Interviewer: The target is the FAD assembly factor SdhE from Gammaproteobacteria: MDSIKRARLGWRCRRGMRELDVLLMRYMDRDYERADAAEQAAFETLLDFQDPEILDLLTGRLTAQDVRLQDVVERLLSND

The starting binder is a nanobody, numbered sequentially along its chain: QVQLQESGGGLVQAGGSLRLSCAASGTTSSIYATGWYRQAPGKERELVASIYSSGTTLYADSVKGRFTISRDNAKNTVYLQMNSLKPEDTAVYYCAVRTRNPRNPLAYDYYWGQGTQVTVSS

Here is the predicted structure of the unmutated complex.
Amino acid sequence: MDSIKRARLGWRCRRGMRELDVLLMRYMDRDYERADAAEQAAFETLLDFQDPEILDLLTGRLTAQDVRLQDVVERLLSND
Amino acid sequence: QVQLQESGGGLVQAGGSLRLSCAASGTTSSIYATGWYRQAPGKERELVASIYSSGTTLYADSVKGRFTISRDNAKNTVYLQMNSLKPEDTAVYYCAVRTRNPRNPLAYDYYWGQGTQVTVSS
């Protein structure tokens, strides 16, 4: 992954909410480069959501129709 | 800067269907997401379904498999197809759009419709 894209994605992960920042940056560090192109695109789509929608996805109050987006949610919640 | 016109509510028997429409006008190019919310008497307003500019859709667990949100970009209109309606779906349904705040990407502005009543009789 080119370093400009990684830096931009890292910037988008910094939302100013500690719990979200930790989970999103962990995905970048642990998972993003290992994910296939479809999951990478789903993660980028999730970064366009507002913080309340991301939180609702994490708690199960909302479900995404896109299964690759739900895969990202499951990764975000996983402690390995 | 965005005006919304909702339509399609009404009275329907359990098991029936309704289609809600939310037509947007004004500065619609800034719309980032359009959602349907509902509020039953004595309950908090809840998100039912949303559709994002990317085409991504989200659904509340309580309506998954029964409701479908869709968008017609030519008409600037978002639809909620509600099938297999239950009495617990009875509520005022509100359309809302969210626009990006250009000064703060973590902030958004909401524009709300007036609401349309959906009543599902047993």

Where do they meet?

Designer: Around the target's Asp48, Phe49, Gln50 and Glu53, and along a short strand from Leu62 to Ala64. The binder's CDR2 covers Phe49 and forms backbone hydrogen bonds with target Thr63 and Gln65, while CDR1 and CDR3 reach the polar residues. All structures and binding changes here are computed predictions, not observations.

Interviewer: Each candidate alters the parent, the best design so far. Is Ser50→Lys/Tyr59→Arg, in CDR2, neutral for binding?

Designer: No, it's predicted to be beneficial. Ser50 has no stable contact, whereas lysine forms a salt bridge with target Glu53, which binder Arg98 gives up, and hydrogen-bonds to target Gln50. Arg59 keeps the backbone bond to target Thr63 and hydrogen-bonds to Gln65. Either change could be responsible, and both carry forward.

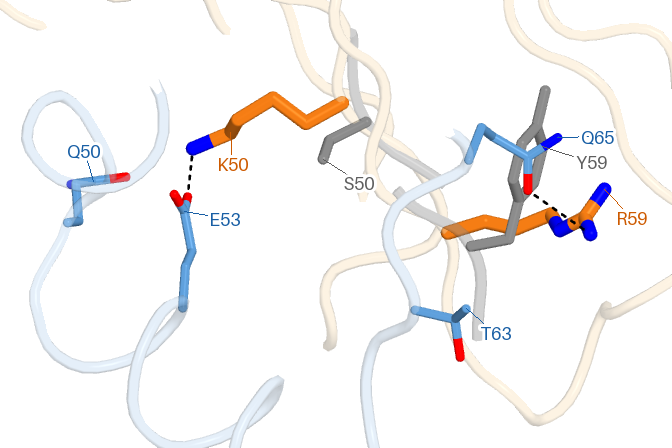
Ser50→Lys/Tyr59→Arg beside target Gln50, Glu53, Thr63 and Gln65, with old side chains gray, new ones orange and target residues blue. Throughout, dashed lines are the polar contacts of just the one model drawn; the text follows the consensus of the predictions, so the two can differ.

Interviewer: Does Arg59→Ile improve on that parent?

Designer: Yes, predicted binding improves. The backbone bond stays, and isoleucine trades the hydrogen bond to target Gln65 for close contact with Thr63 and Gln65. Binder Lys64 also settles against Thr63. A compact nonpolar side chain may suit this strand edge, and Ile59 is kept.

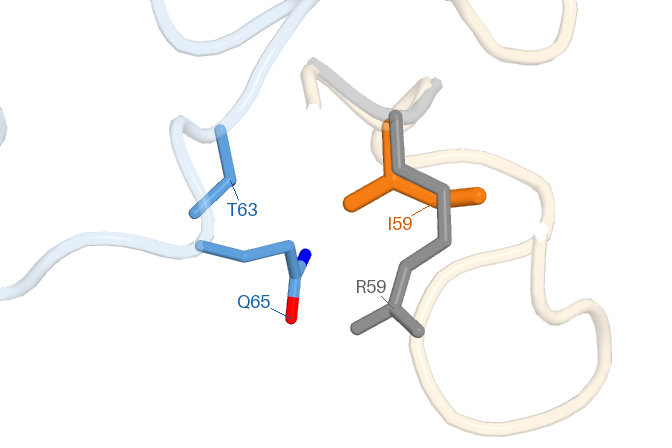
Arg59→Ile with target Thr63 and Gln65.

Interviewer: Suppose I claim Tyr52→Ile/Ile59→Leu binds better than the parent.

Designer: I disagree; it's predicted to bind far worse. In the parent, CDR2's Tyr52 rests on target Phe49 and hydrogen-bonds to Glu53. Isoleucine has neither ring nor hydroxyl, which may matter, but this candidate can't be placed reliably, so its contacts are unknown.

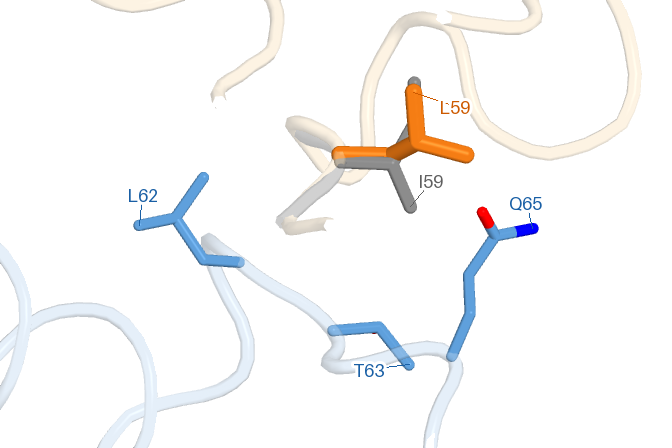
Ile59→Leu with target Leu62, Thr63 and Gln65.

Interviewer: How does Leu58→Val compare with the parent?

Designer: It's expected to bind far worse. CDR2's Leu58 nestles among target Phe49, Glu53, Leu57 and Ala64, a largely hydrophobic patch. No dependable binding position emerges with valine; I infer it is too short to fill that space.

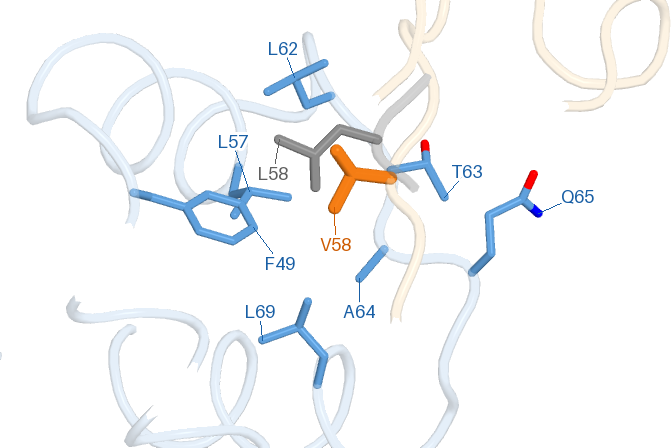
Leu58→Val with target Phe49, Leu57, Leu62 and Ala64.

Interviewer: Should I prioritize Lys50→Ser/Thr56→Met?

Designer: No, predicted binding falls. Serine only grazes target Glu53, although binder Arg98 regains that salt bridge. Met56, in CDR2, leaves target Phe49 for Thr45, Asp66 and Leu69. These new contacts apparently don't make up for the old ones.

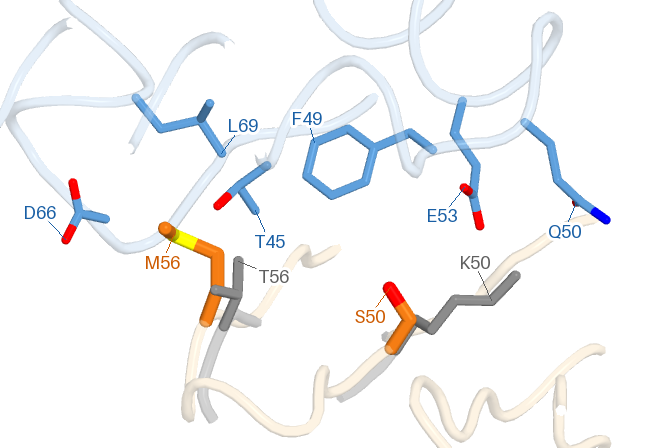
Lys50→Ser/Thr56→Met with target Thr45, Phe49, Glu53, Asp66 and Leu69.

Interviewer: What's Tyr32→Asp/Tyr110→His likely to do?

Designer: Likely enhance binding, by the prediction, and this becomes the parent. Yet CDR1's position 32 loses its hydrogen bond to target Asp48's backbone, and CDR3's position 110 goes from hydrogen-bonding with target Gln50 to brushing it. Binder Arg98 picks up a bond to Asp48's backbone, but the contacts don't really explain the gain.

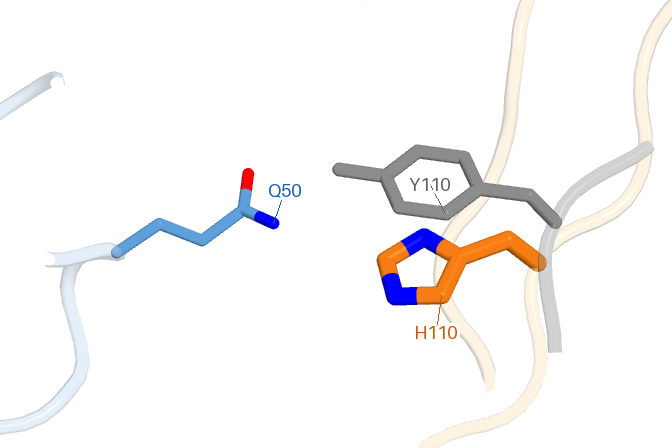
Tyr110→His with target Gln50.

Interviewer: Is Thr56→Gly/Leu58→Met neutral?

Designer: No, it's modelled as detrimental. Without a side chain, position 56 hardly meets target Phe49. Methionine keeps target Phe49 and Glu53 but exchanges Leu57 and Ala64 for Leu62, and binder Thr57 loses its backbone pairing with target Gln65. Either change might unsettle CDR2.

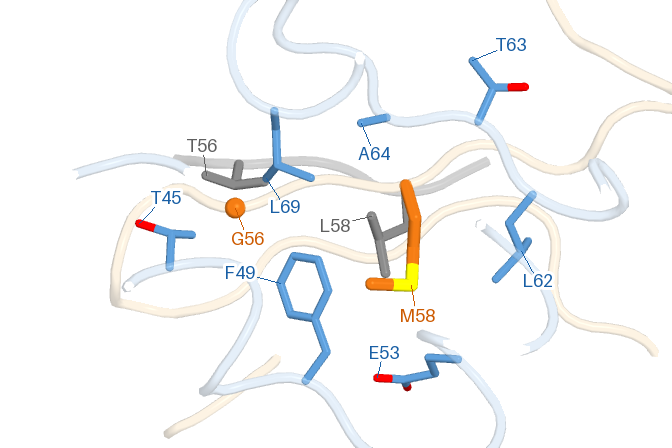
Thr56→Gly/Leu58→Met with target Phe49, Glu53, Leu62 and Ala64.

Interviewer: Does Thr57→Val/Arg98→His improve binding?

Designer: Yes, it's computed to, and both changes carry forward. Valine, shaped like threonine but nonpolar, keeps the backbone bond and side-chain contact with target Gln65. In CDR3, His98 leans against target Gln50, where arginine bonded to Asp48's backbone. Meanwhile binder Lys50 loses its bond to Gln50, and Ile59 its side-chain contacts. Neither change can be credited alone.

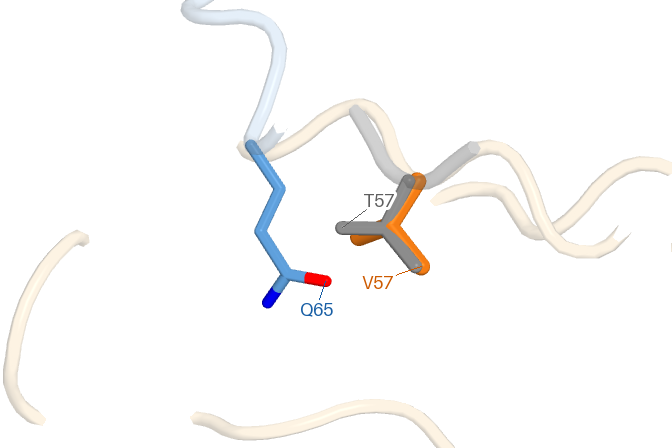
Thr57→Val with target Gln65.

Interviewer: Say Tyr52→Thr/Leu58→Val is a better binder. Do you agree?

Designer: No, the prediction is far worse. Both smaller residues still touch target Phe49, but Thr52 lacks the hydrogen bond to Glu53, and Val58 loses contact with Glu53 too. Binder Arg100 gains a salt bridge to target Asp48 but nears the like-charged Arg12. Valine's earlier result suggests it bears some blame.

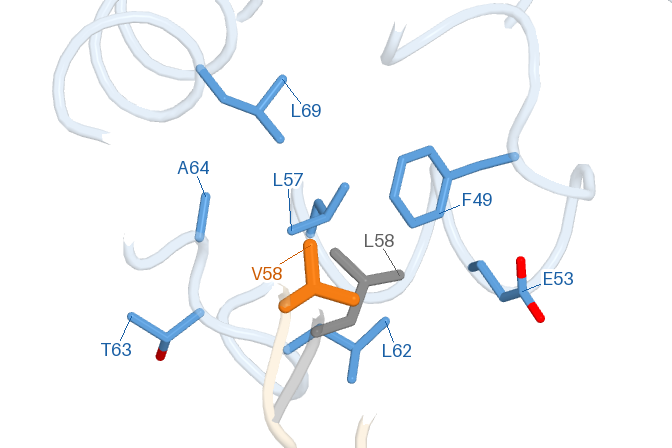
Leu58→Val with target Phe49, Glu53, Leu57, Leu62 and Ala64.

Interviewer: Where does Leu58→Ile/His98→Ser stand against the parent?

Designer: Far below it in predicted binding. Isoleucine retains target Phe49, Glu53 and Ala64 but misses Leu57, while little Ser98 loses histidine's contact with target Gln50. This pair alone can't tell us which loss matters.

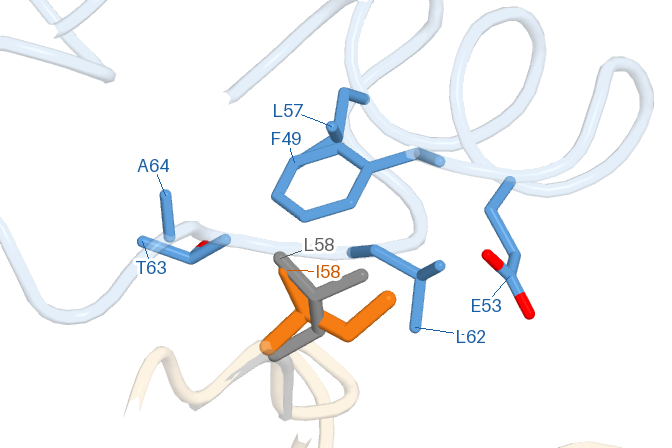
Leu58→Ile with target Phe49, Glu53, Leu57 and Ala64.

Interviewer: Is Ile59→Leu worth prioritizing?

Designer: Not particularly; predicted binding is about unchanged, so Ile59 stays. Both residues make the backbone bond to target Thr63, which needs no particular side chain. That points to Tyr52→Ile as the trouble in the earlier pairing, though the parent has since changed.

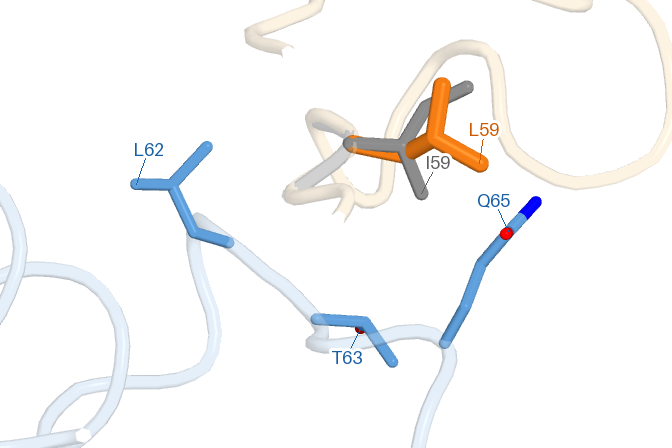
Ile59→Leu with target Leu62, Thr63 and Gln65.

Interviewer: What would Lys50→Ser/Val57→Thr do?

Designer: Likely diminish binding, the model says. Serine hydrogen-bonds to target Glu53 but offers no opposite charge. Threonine keeps the backbone bond to target Gln65 while losing side-chain contact. The missing salt bridge is a plausible cause, though it isn't isolated.

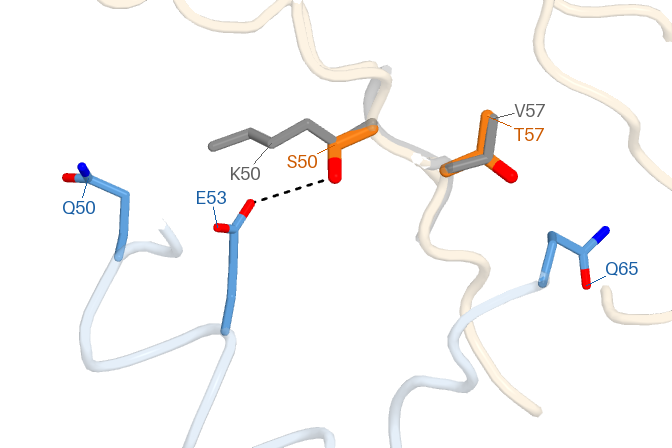
Lys50→Ser/Val57→Thr with target Gln50, Glu53 and Gln65.

Interviewer: Is Lys50→Ser/Tyr52→Ser a neutral change?

Designer: No, a large loss is predicted. Ser52 still meets target Phe49, but both the salt bridge and the hydrogen bond to Glu53 disappear. Binder Asp32 also comes close to target Asp48, a like charge. Leaving Glu53 without its partners probably costs heavily.

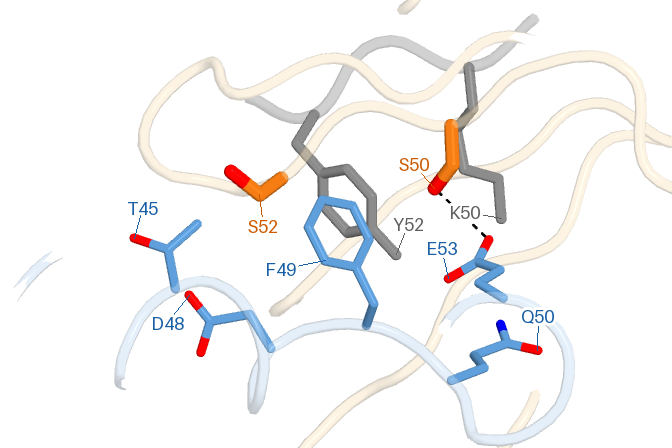
Lys50→Ser/Tyr52→Ser with target Asp48, Phe49 and Glu53.

Interviewer: Is binding improved with Tyr52→Ser/His110→Tyr?

Designer: No, it's predicted to decline. Ser52 holds neither target Phe49 nor Glu53, and binder His98 slips off target Gln50. Position 110 only skims Gln50 with either side chain, so I suspect the loss of Tyr52.

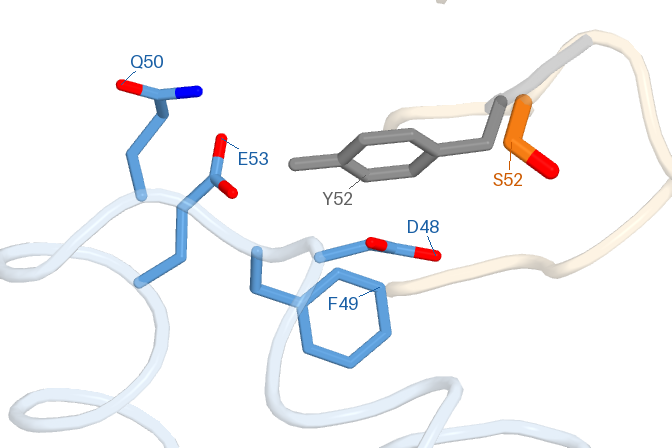
Tyr52→Ser with target Asp48, Phe49, Gln50 and Glu53.

Interviewer: My claim is that Leu58→Glu/Ile59→Leu beats the parent.

Designer: I disagree; it's expected to be far worse, and its placement is uncertain. Since Ile59→Leu alone is tolerated, glutamate is the likely cause. It would put a negative charge against hydrophobic target residues and beside the acidic Glu53.

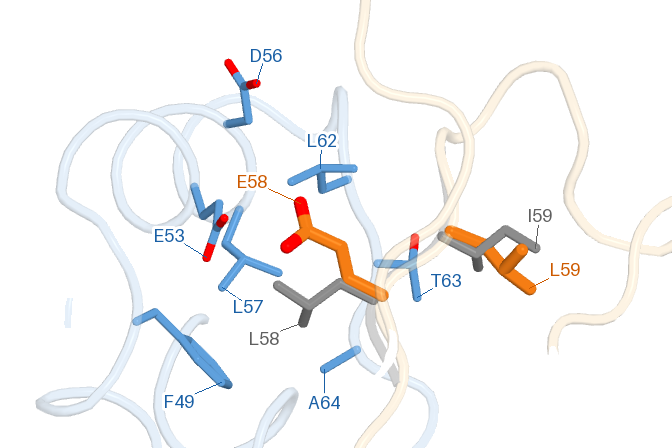
Leu58→Glu/Ile59→Leu laid onto the parent's pose, with target Phe49, Glu53, Asp56, Leu57 and Ala64.

Interviewer: How does Leu58→Ile compare on its own?

Designer: It's predicted to bind comparably, and Leu58 stays. Isoleucine again misses target Leu57 but keeps Phe49, Glu53 and Ala64, so equal hydrophobic bulk seems sufficient. That implicates His98→Ser in the earlier large drop, at least alongside Ile58.

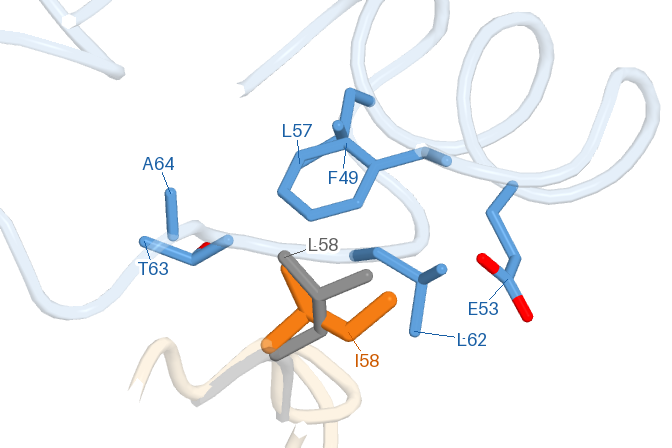
Leu58→Ile with target Phe49, Glu53, Leu57 and Ala64.

Interviewer: Should Tyr52→His/Ile59→Phe be a priority?

Designer: No, computed binding falls steeply. Histidine keeps a ring against target Phe49 but lacks the hydrogen bond to Glu53, and Phe59 preserves the backbone bond to Thr63. A ring alone may not be enough at 52, though phenylalanine's bulk could also contribute.

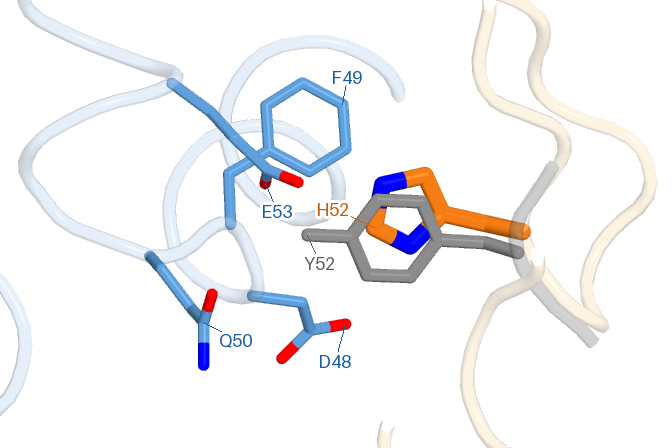
Tyr52→His with target Asp48, Phe49, Gln50 and Glu53.

Interviewer: What's Leu58→Ala likely to do?

Designer: Diminish binding greatly, according to the prediction, with no trustworthy pose. A methyl group presumably leaves the space among target Phe49, Leu57 and Ala64 unfilled, consistent with the valine result.

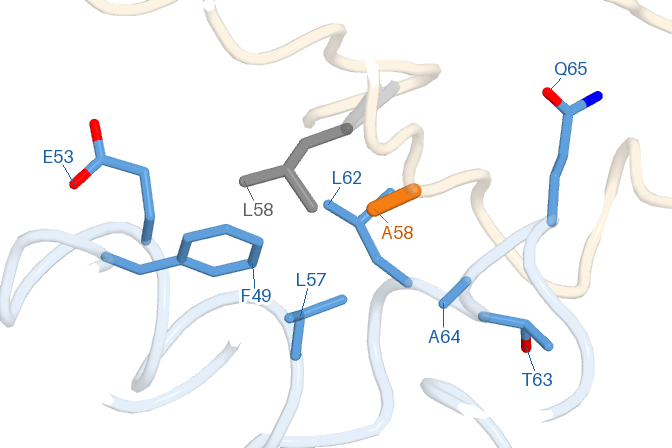
Leu58→Ala with target Phe49, Glu53, Leu57 and Ala64.

Interviewer: Which design is best overall?

Designer: The one carrying Tyr32→Asp/Ser50→Lys/Thr57→Val/Tyr59→Ile/Arg98→His/Tyr110→His. It's predicted to bind far better than the start, with a confidently modelled interface: QVQLQESGGGLVQAGGSLRLSCAASGTTSSIDATGWYRQAPGKERELVAKIYSSGTVLIADSVKGRFTISRDNAKNTVYLQMNSLKPEDTAVYYCAVHTRNPRNPLAYDHYWGQGTQVTVSS

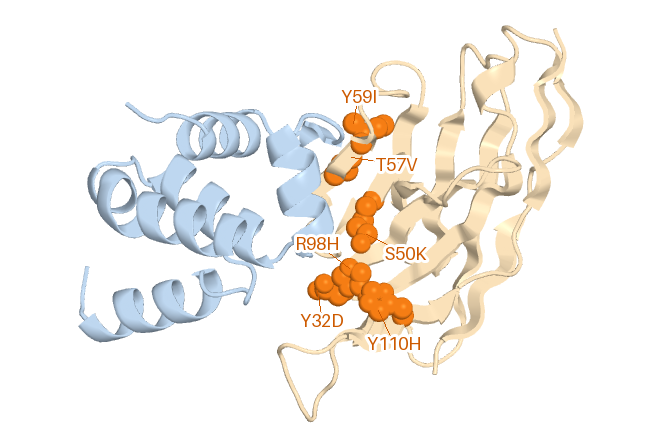
The whole final complex, with the target pale blue, the binder pale orange and side chains that differ from the start as orange spheres.

Interviewer: So what does this target want from a binder?

Designer: The predictions favor an interface carried by CDR2. Binder position 58 wants leucine or isoleucine against the hydrophobic patch at target Phe49 and Ala64. Tyrosine at 52 covers Phe49 while hydrogen-bonding to Glu53, lysine at 50 answers Glu53's charge, and Thr56 adds contact with Phe49. Binder positions 57 and 59 pair their backbones with target Gln65 and Thr63, with valine favored at 57 and isoleucine or leucine at 59. CDR3's His98 lies against target Gln50, and framework Leu47, Asp61 and Lys64 meet target Leu62, Arg61 and Thr63 respectively.

The predictions argue against small or acidic residues at 58, replacing Tyr52, and serine at 50 or 98. Only the case against shrinking 58 rests on single changes; the rest is inferred from pairs.